# Side-chain replacements in a minibinder for a Deinococcus YlxP-like protein

The target was a YlxP-like protein from Deinococcus.

Target sequence: MALGYVGTLTLRLEMPWVGSLKEKRALVRPIVERVKSRFPVSVARLDGLDAHDWEVVGVVTVSNDAAWVEETLRHVADFFAEQGEYRVTAEDTDVFPLGHDED

Starting binder sequence: HEEEEEEEEEEEEEAMEELLKIMSPSQLKNLVGNLINGARYAIKSGISPEEMVDRVKDNLGGPYVASAAFKKLAALIWKKVARRHKKKKKKKKQ

The two are predicted to dock like this:
Amino acid sequence: MALGYVGTLTLRLEMPWVGSLKEKRALVRPIVERVKSRFPVSVARLDGLDAHDWEVVGVVTVSNDAAWVEETLRHVADFFAEQGEYRVTAEDTDVFPLGHDED
Amino acid sequence: HEEEEEEEEEEEEEAMEELLKIMSPSQLKNLVGNLINGARYAIKSGISPEEMVDRVKDNLGGPYVASAAFKKLAALIWKKVARRHKKKKKKKKQ
Repeated sequence: MALGYVGTLTLRLEMPWVGSLKEKRALVRPIVERVKSRFPVSVARLDGLDAHDWEVVGVVTVSNDAAWVEETLRHVADFFAEQGEYRVTAEDTDVFPLGHDED
Repeated sequence: HEEEEEEEEEEEEEAMEELLKIMSPSQLKNLVGNLINGARYAIKSGISPEEMVDRVKDNLGGPYVASAAFKKLAALIWKKVARRHKKKKKKKKQ
């Protein structure tokens, strides 16, 4: 299996006005589902799972085109930032080459 | 270290081939990507490798089961990400 480039993005979302885990999931889940529908990416919850007012989401995509990977993740980050349902307080991206040229 | 990394790449490919017997190439790409992203976050945040792997399994929620191939792949990816993290850390300090 040729993976090429793996793009990784983590975003810290903060929603201080939210008072329960149920409220957080109802707020965040629809946005995550729309991201998965709009972009060829996978989304996972990385941290803050038991907190009611913050969460870290991880987004990944894979392609043999590194520029496409970077652009795709930038668009995903912009989409998250545009929603207005929370504040994005941290963003981190990286692109990992996978294969025999990786060293 | 160069021979060690080549052996680990071979083991990584073997684990991926075993996983392809029970998941699609697309599912495997997502798994590898999420293991990498999880490891990147966990190393910076002080989360243990075991906890990070559990979180990735819970988030993906797929029909895959914990297998020797998955555990081996997760460990190999952790080592790869940790080496990359150390390289980036040395460059910033130097």

All structures, and the effect of every sequence change, were computed predictions rather than measurements.

## P25I, I36R and G38A

Together, the binder replacements P25I, I36R and G38A were predicted to be strongly deleterious, and no reliable complex emerged. In the parent, Ile36 lay against target Val6, Phe96 and Leu98, whereas Pro25 and Gly38 only grazed the target. A charge on that nonpolar patch was a plausible cause, though it was not tested alone.

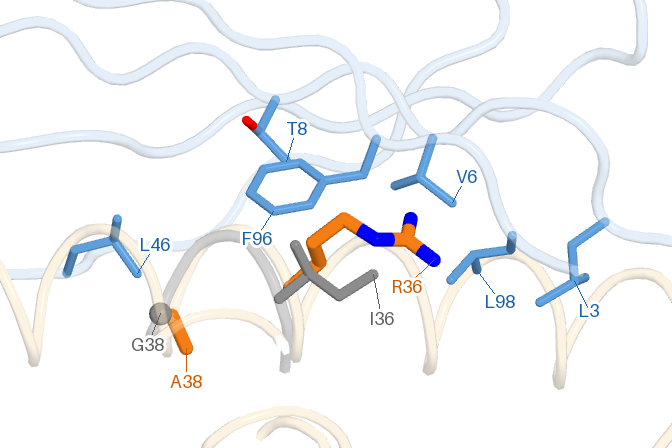
I36R and G38A overlaid on the parent's pose near target Val6, Leu46, Phe96 and Leu98, with old side chains gray, new ones orange and target residues blue. Each close-up shows one of several predicted models, with close polar atoms joined by dashes; the description keeps to bonds found in a majority of the models.

## I36M, R40Q and I47F

Predicted affinity fell sharply with I36M, R40Q and I47F, and the binder's position became uncertain. Its Arg40 had formed salt bridges with target Asp92 and Asp94 and a hydrogen bond to Thr8. Neutral glutamine could not supply those ion pairs, although the other two replacements may also have contributed.

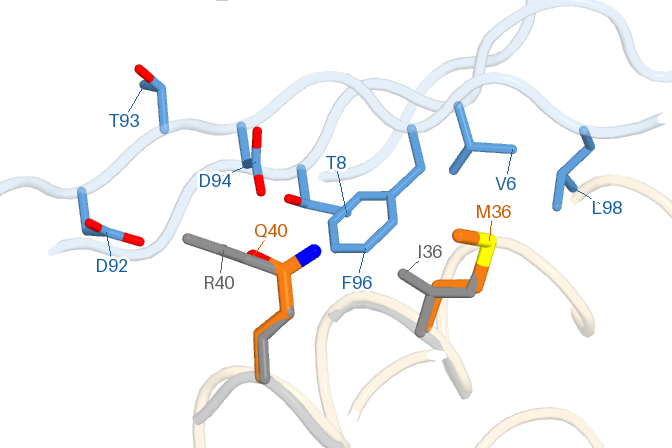
R40Q and I36M overlaid on the parent's pose near target Asp92, Asp94 and Phe96.

## N30T, G33V and I36W

The combination of N30T, G33V and I36W was computed to be highly unfavorable, with no dependable binding mode. Binder Asn30 had rested on target Ser42, and Gly33 had skimmed Val6, Thr8 and Val60. Enlarging binder positions 33 and 36, one helical turn apart, may have crowded the interface.

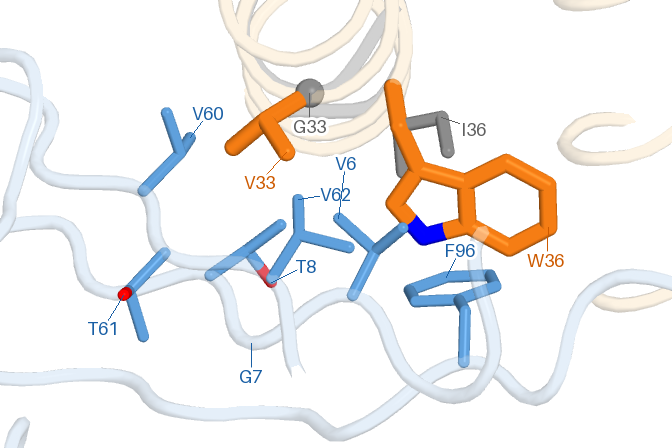
I36W and G33V overlaid on the parent's pose near target Val6, Val60 and Phe96.

## R84Q

R84Q alone was predicted to be severely damaging and left the binder without a credible placement. Arg84, on the binder's fourth helix, had paired with target Asp94, hydrogen-bonded to the Val95 backbone and lain against Phe96. Glutamine's polarity apparently could not make up for its shorter reach and lack of charge.

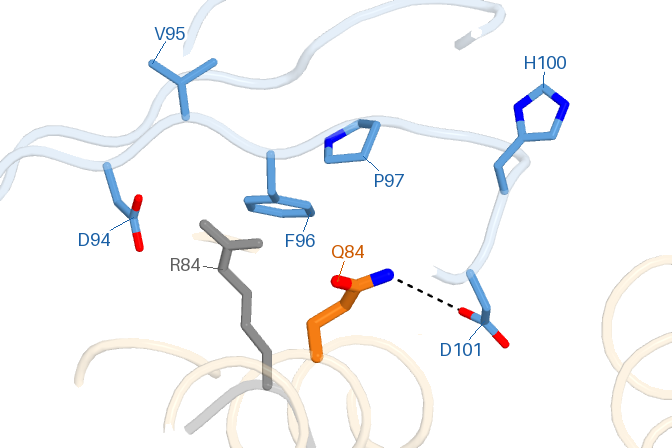
R84Q beside target Asp94, Val95 and Phe96.

## R84Y

The R84Y variant was predicted to bind far more weakly, again with no well-defined complex. A tyrosine ring could in principle have packed on target Phe96, but it offered Asp94 no countercharge. Both single replacements thus suggested that the site favored a long, cationic hydrogen-bond donor.

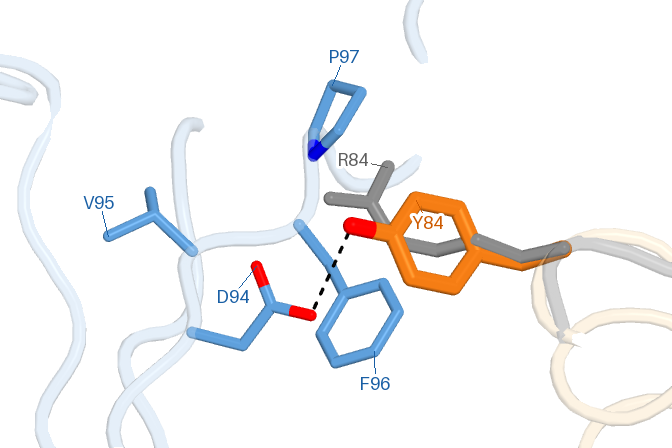
R84Y beside target Asp94, Val95 and Phe96.

## N37L and R55N

N37L with R55N was predicted to be beneficial, and this variant became the parent. Binder Asn37 had touched target Thr8 and Val60 and hydrogen-bonded to the backbones of Leu9 and Val59. Leucine gave up those bonds but extended the packing to Leu46 and Gly58, probably suiting this largely nonpolar face of the sheet.

On the binder's third helix, Asn55 exchanged the arginine's bonds to target Asp47 and the Leu46 backbone for a hydrogen bond to the Arg45 backbone. Binder Glu9 and Asn30 also gained hydrogen bonds to target His100 and Ser42, respectively. The two replacements' contributions could not be separated.

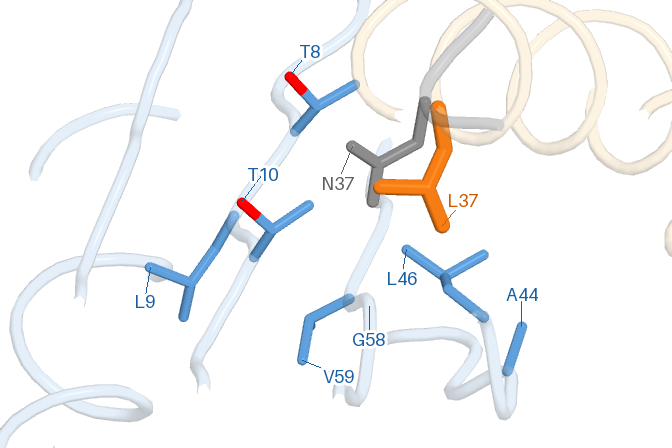
N37L among target Thr8, Leu46, Gly58 and Val59.

## I36M and R84F

Introducing I36M and R84F lowered predicted affinity greatly. Binder Met36 kept target Val6 and Phe96 but lost Leu98. Binder Phe84 still packed on target Phe96, without the bonds to Asp94 and the Val95 backbone. This agreed with the earlier suggestion that an aromatic ring could not stand in for arginine.

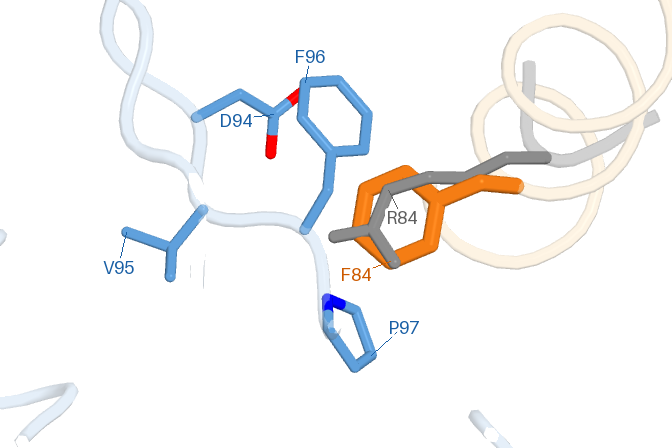
R84F beside target Asp94, Val95 and Phe96.

## P49F

P49F was computed to be favorable and was carried forward. Neither residue at this position in the binder's third helix made lasting contact with the target. Elsewhere, binder Lys29 gained packing on target Val62, while binder Arg40 lost contact with Thr8. An indirect effect on the helix was possible, but the contacts did not explain the gain.

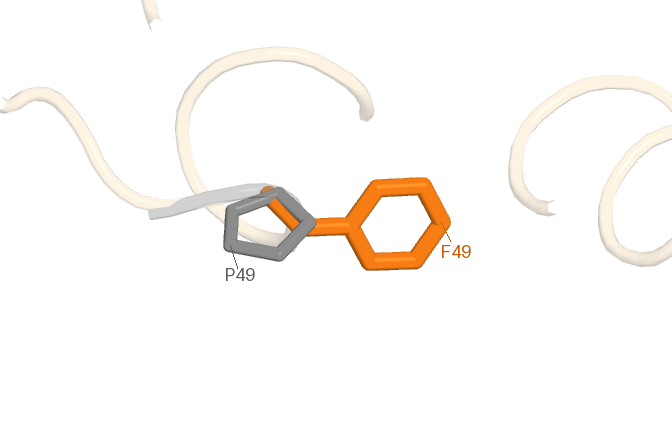
P49F, with no target residue near enough to be drawn.

## R40V and N59D

A variant carrying R40V and N59D was predicted to bind much more weakly. Binder Val40 touched target Phe96 but abandoned the salt bridges to Asp92 and Asp94. Binder Asp59 retained the hydrogen bond to the target's Arg45 backbone and lost its packing on Ala44. Both replacements made the binder more negative opposite an acidic target.

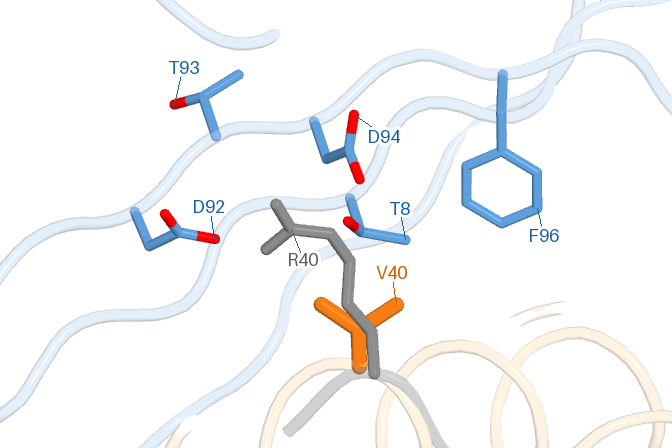
R40V near target Asp92, Asp94 and Phe96.

## G33L and N34I

G33L and N34I were jointly predicted to be neutral, so the parent was kept. Both binder positions had made only glancing contacts. Leu33 now packed on target Val6, Val60 and Val62, and Ile34 on Ser42 and Ala44. Losses may have offset this, since binder Ile36 left target Val6 and binder Arg40 released Asp92.

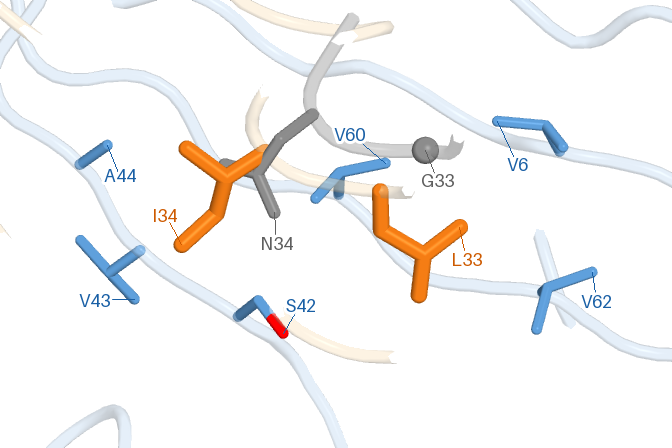
N34I and G33L facing target Val6, Ser42, Ala44, Val60 and Val62.

## R40V

On its own, R40V was predicted to be strongly deleterious. Valine again traded the salt bridges with target Asp92 and Asp94 for a nonpolar contact with Phe96. This replacement was therefore sufficient for a large predicted loss without N59D, most likely because a short, uncharged side chain could not serve the two carboxylates.

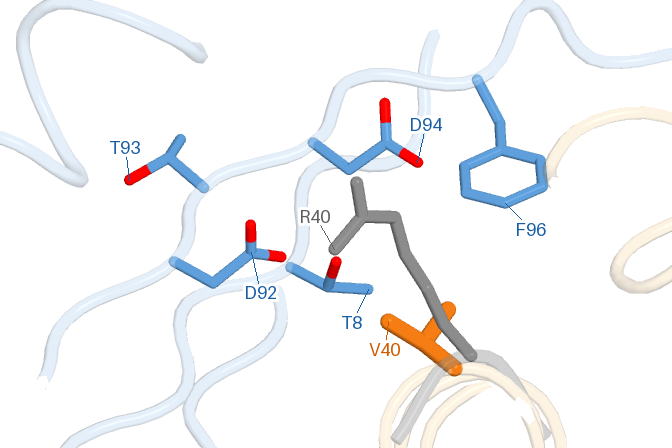
R40V near target Thr8, Asp92, Asp94 and Phe96.

## E9Q, I36R and R84M

With E9Q, I36R and R84M, predicted affinity dropped steeply. Binder position 9 stayed peripheral. Binder Arg36 formed a salt bridge with target Asp94 but lost Val6, and Met84 kept none of the original arginine's contacts. Supplying a charge from another position evidently did not compensate for everything lost.

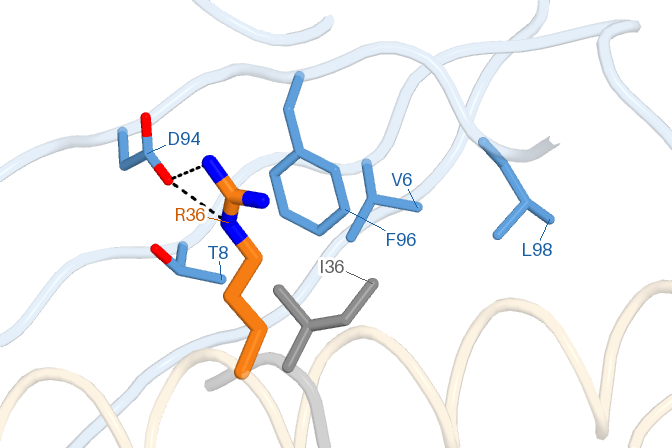
I36R near target Val6, Asp94 and Phe96.

## I43T and N59D

I43T paired with N59D was computed to be very unfavorable. Binder position 43 had no persistent target contact before or after, and Asp59 preserved the asparagine's contacts while adding packing on target Arg45. Farther off, binder Ile36 and Val81 lost target Val6 and Phe96, and binder Glu51 approached the like-charged target Asp47. The local contacts did not account for the decline.

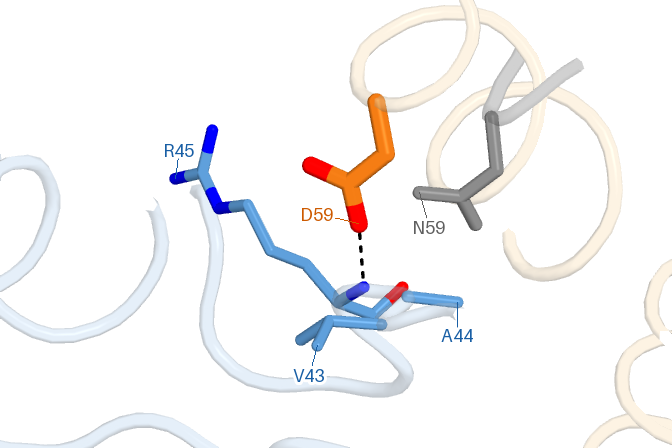
N59D beside target Val43, Ala44 and Arg45.

## G33L

G33L by itself was predicted to be tolerated, with no clear advantage, and was not retained. The leucine again covered target Val6, Val60 and Val62, while binder Lys29 lost Val62 and binder Arg40 lost its salt bridge to Asp92. The site had room for a larger side chain, but filling it seemed to displace other interactions.

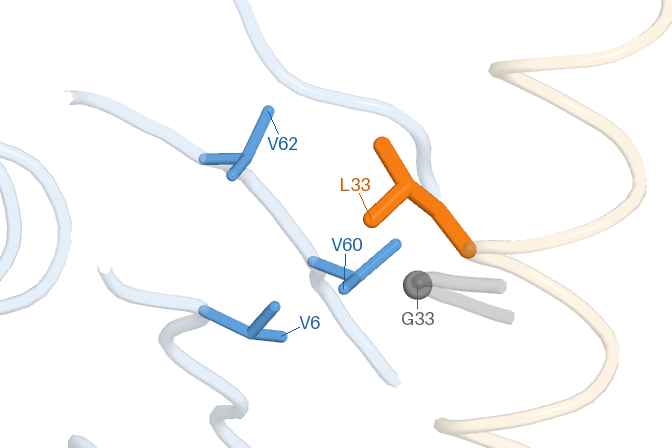
G33L against target Val6, Val60 and Val62.

## L37I, R40W and R84A

The L37I, R40W and R84A variant was predicted to bind more weakly, in a shifted pose. Binder Ile37 kept the leucine's contacts except target Val59, and Ala84 touched only Phe96. Binder Trp40 packed on target Thr8, Asp94 and Phe96 and hydrogen-bonded to the first two. These contacts may have softened the loss of both arginines, whose removal in other variants had accompanied larger declines.

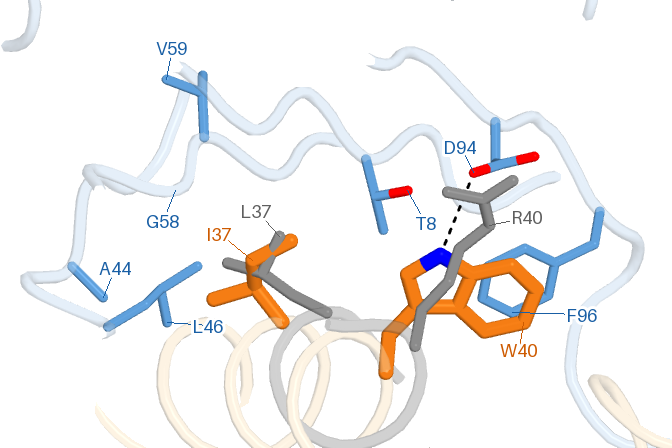
L37I and R40W near target Thr8, Leu46, Asp94 and Phe96.

## E9A and N59S

Combining E9A and N59S was predicted to be highly damaging. Binder Ala9 lost the glutamate's faint contacts near target His100, while Ser59 still touched target Ala44 and bonded to the Arg45 backbone. However, the binder shifted, and its Arg40 and Lys44 both lost their salt bridges to target Asp92. Which replacement drove the movement was unresolved.

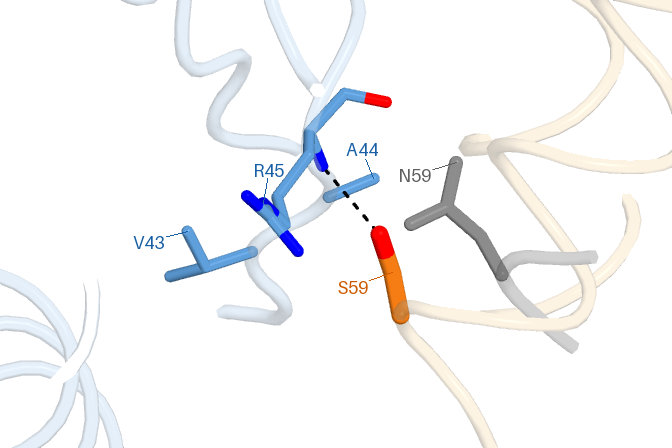
N59S beside target Val43, Ala44 and Arg45.

## E9D, L37Y and R84A

Predicted affinity fell drastically with E9D, L37Y and R84A, and no convincing complex was obtained. Binder Leu37 had fitted among target Thr8, Leu46, Gly58, Val59 and Val60, where tyrosine may have been too large. The variant also lacked the binder's Arg84, so crowding could not be singled out.

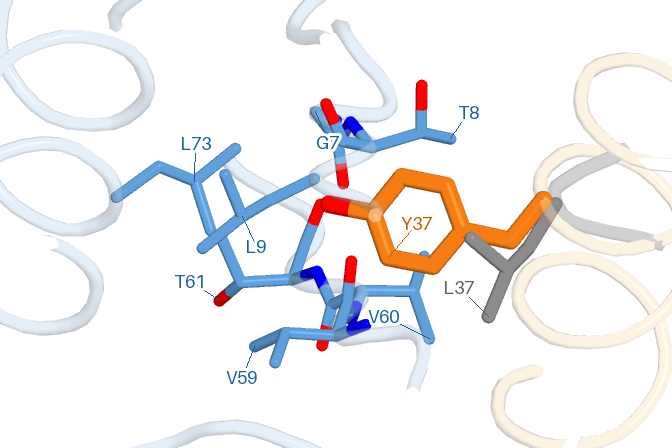
L37Y overlaid on the parent's pose near target Thr8, Val59 and Val60.

## H1N, E51K and K88Q

H1N, E51K and K88Q together were predicted to be advantageous, giving a new parent. Binder Gln88 hydrogen-bonded to target Asp94 in place of the lysine's salt bridge, and binder Lys44 gained packing on Asp92. Binder positions 1 and 51 made no stable target contact. Lys51 may have eased repulsion from target Asp47, which Glu51 had approached in several variants, but no replacement was tested separately.

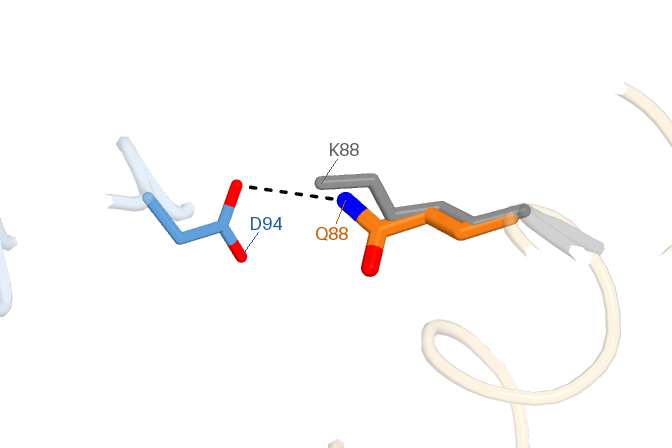
K88Q beside target Asp94.

## N34I, K86E and K87R

The set N34I, K86E and K87R was computed to be strongly unfavorable. Binder Ile34 packed on target Ala44, while positions 86 and 87 stayed clear of the target. Binder Asn55 and Gln88 lost their hydrogen bonds to the target's Arg45 backbone and Asp94. Because N34I had been tolerated alongside G33L in an earlier parent, the cause remained uncertain.

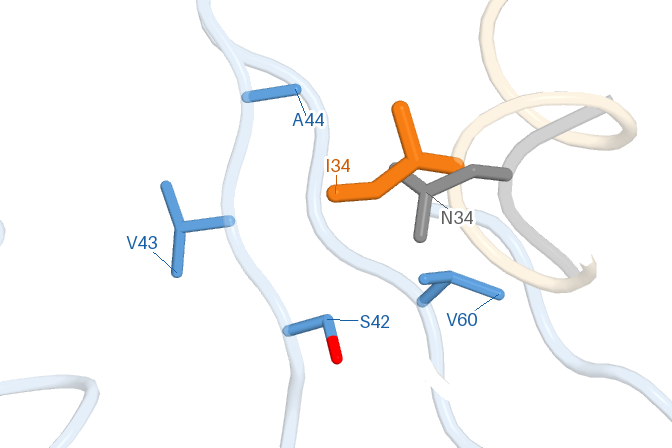
N34I facing target Ser42, Ala44 and Val60.

## The final design and the target's preferences

The best design overall carried H1N, N37L, P49F, E51K, R55N and K88Q. It was predicted to bind far more tightly than the starting design, with a confidently modelled interface.

Final binder sequence: NEEEEEEEEEEEEEAMEELLKIMSPSQLKNLVGNLILGARYAIKSGISFEKMVDNVKDNLGGPYVASAAFKKLAALIWKKVARRHKKQKKKKKQ

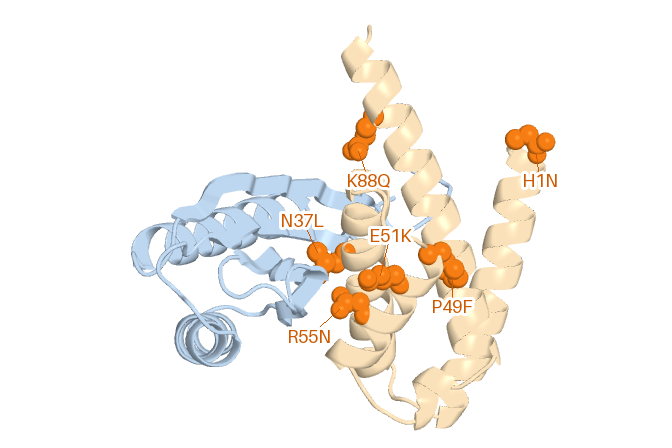
The final complex, with the target pale blue, the binder pale orange and side chains differing from the start shown as orange spheres.

The predictions most clearly favored arginine at binder positions 40 and 84, facing the target strand that bears Asp92, Asp94 and Phe96. Every variant lacking either arginine was predicted to bind more weakly. Binder Lys44 added a salt bridge to target Asp92, while a neutral hydrogen-bond donor sufficed at position 88.

On the sheet face, the favored design used medium-sized aliphatic side chains: binder Leu37 over target Thr8, Leu46, Gly58, Val59 and Val60, and binder Ile36 on Val6 and Phe96, with binder Val81 also on Phe96. Binder Tyr41, never varied, packed on target Thr10, Leu46 and Val56 and hydrogen-bonded to Asp47. Binder Asn55 and Asn59 provided compact amides for the target's Arg45 backbone.

The predictions argued against giving up either arginine for nonpolar contact. They also disfavored bulky aromatics at binder positions 36 and 37, arginine or methionine at 36, and aspartate or serine at 59, although these were seen only in combinations. Extra hydrophobic bulk at binder position 33, alone or with 34, brought no predicted gain.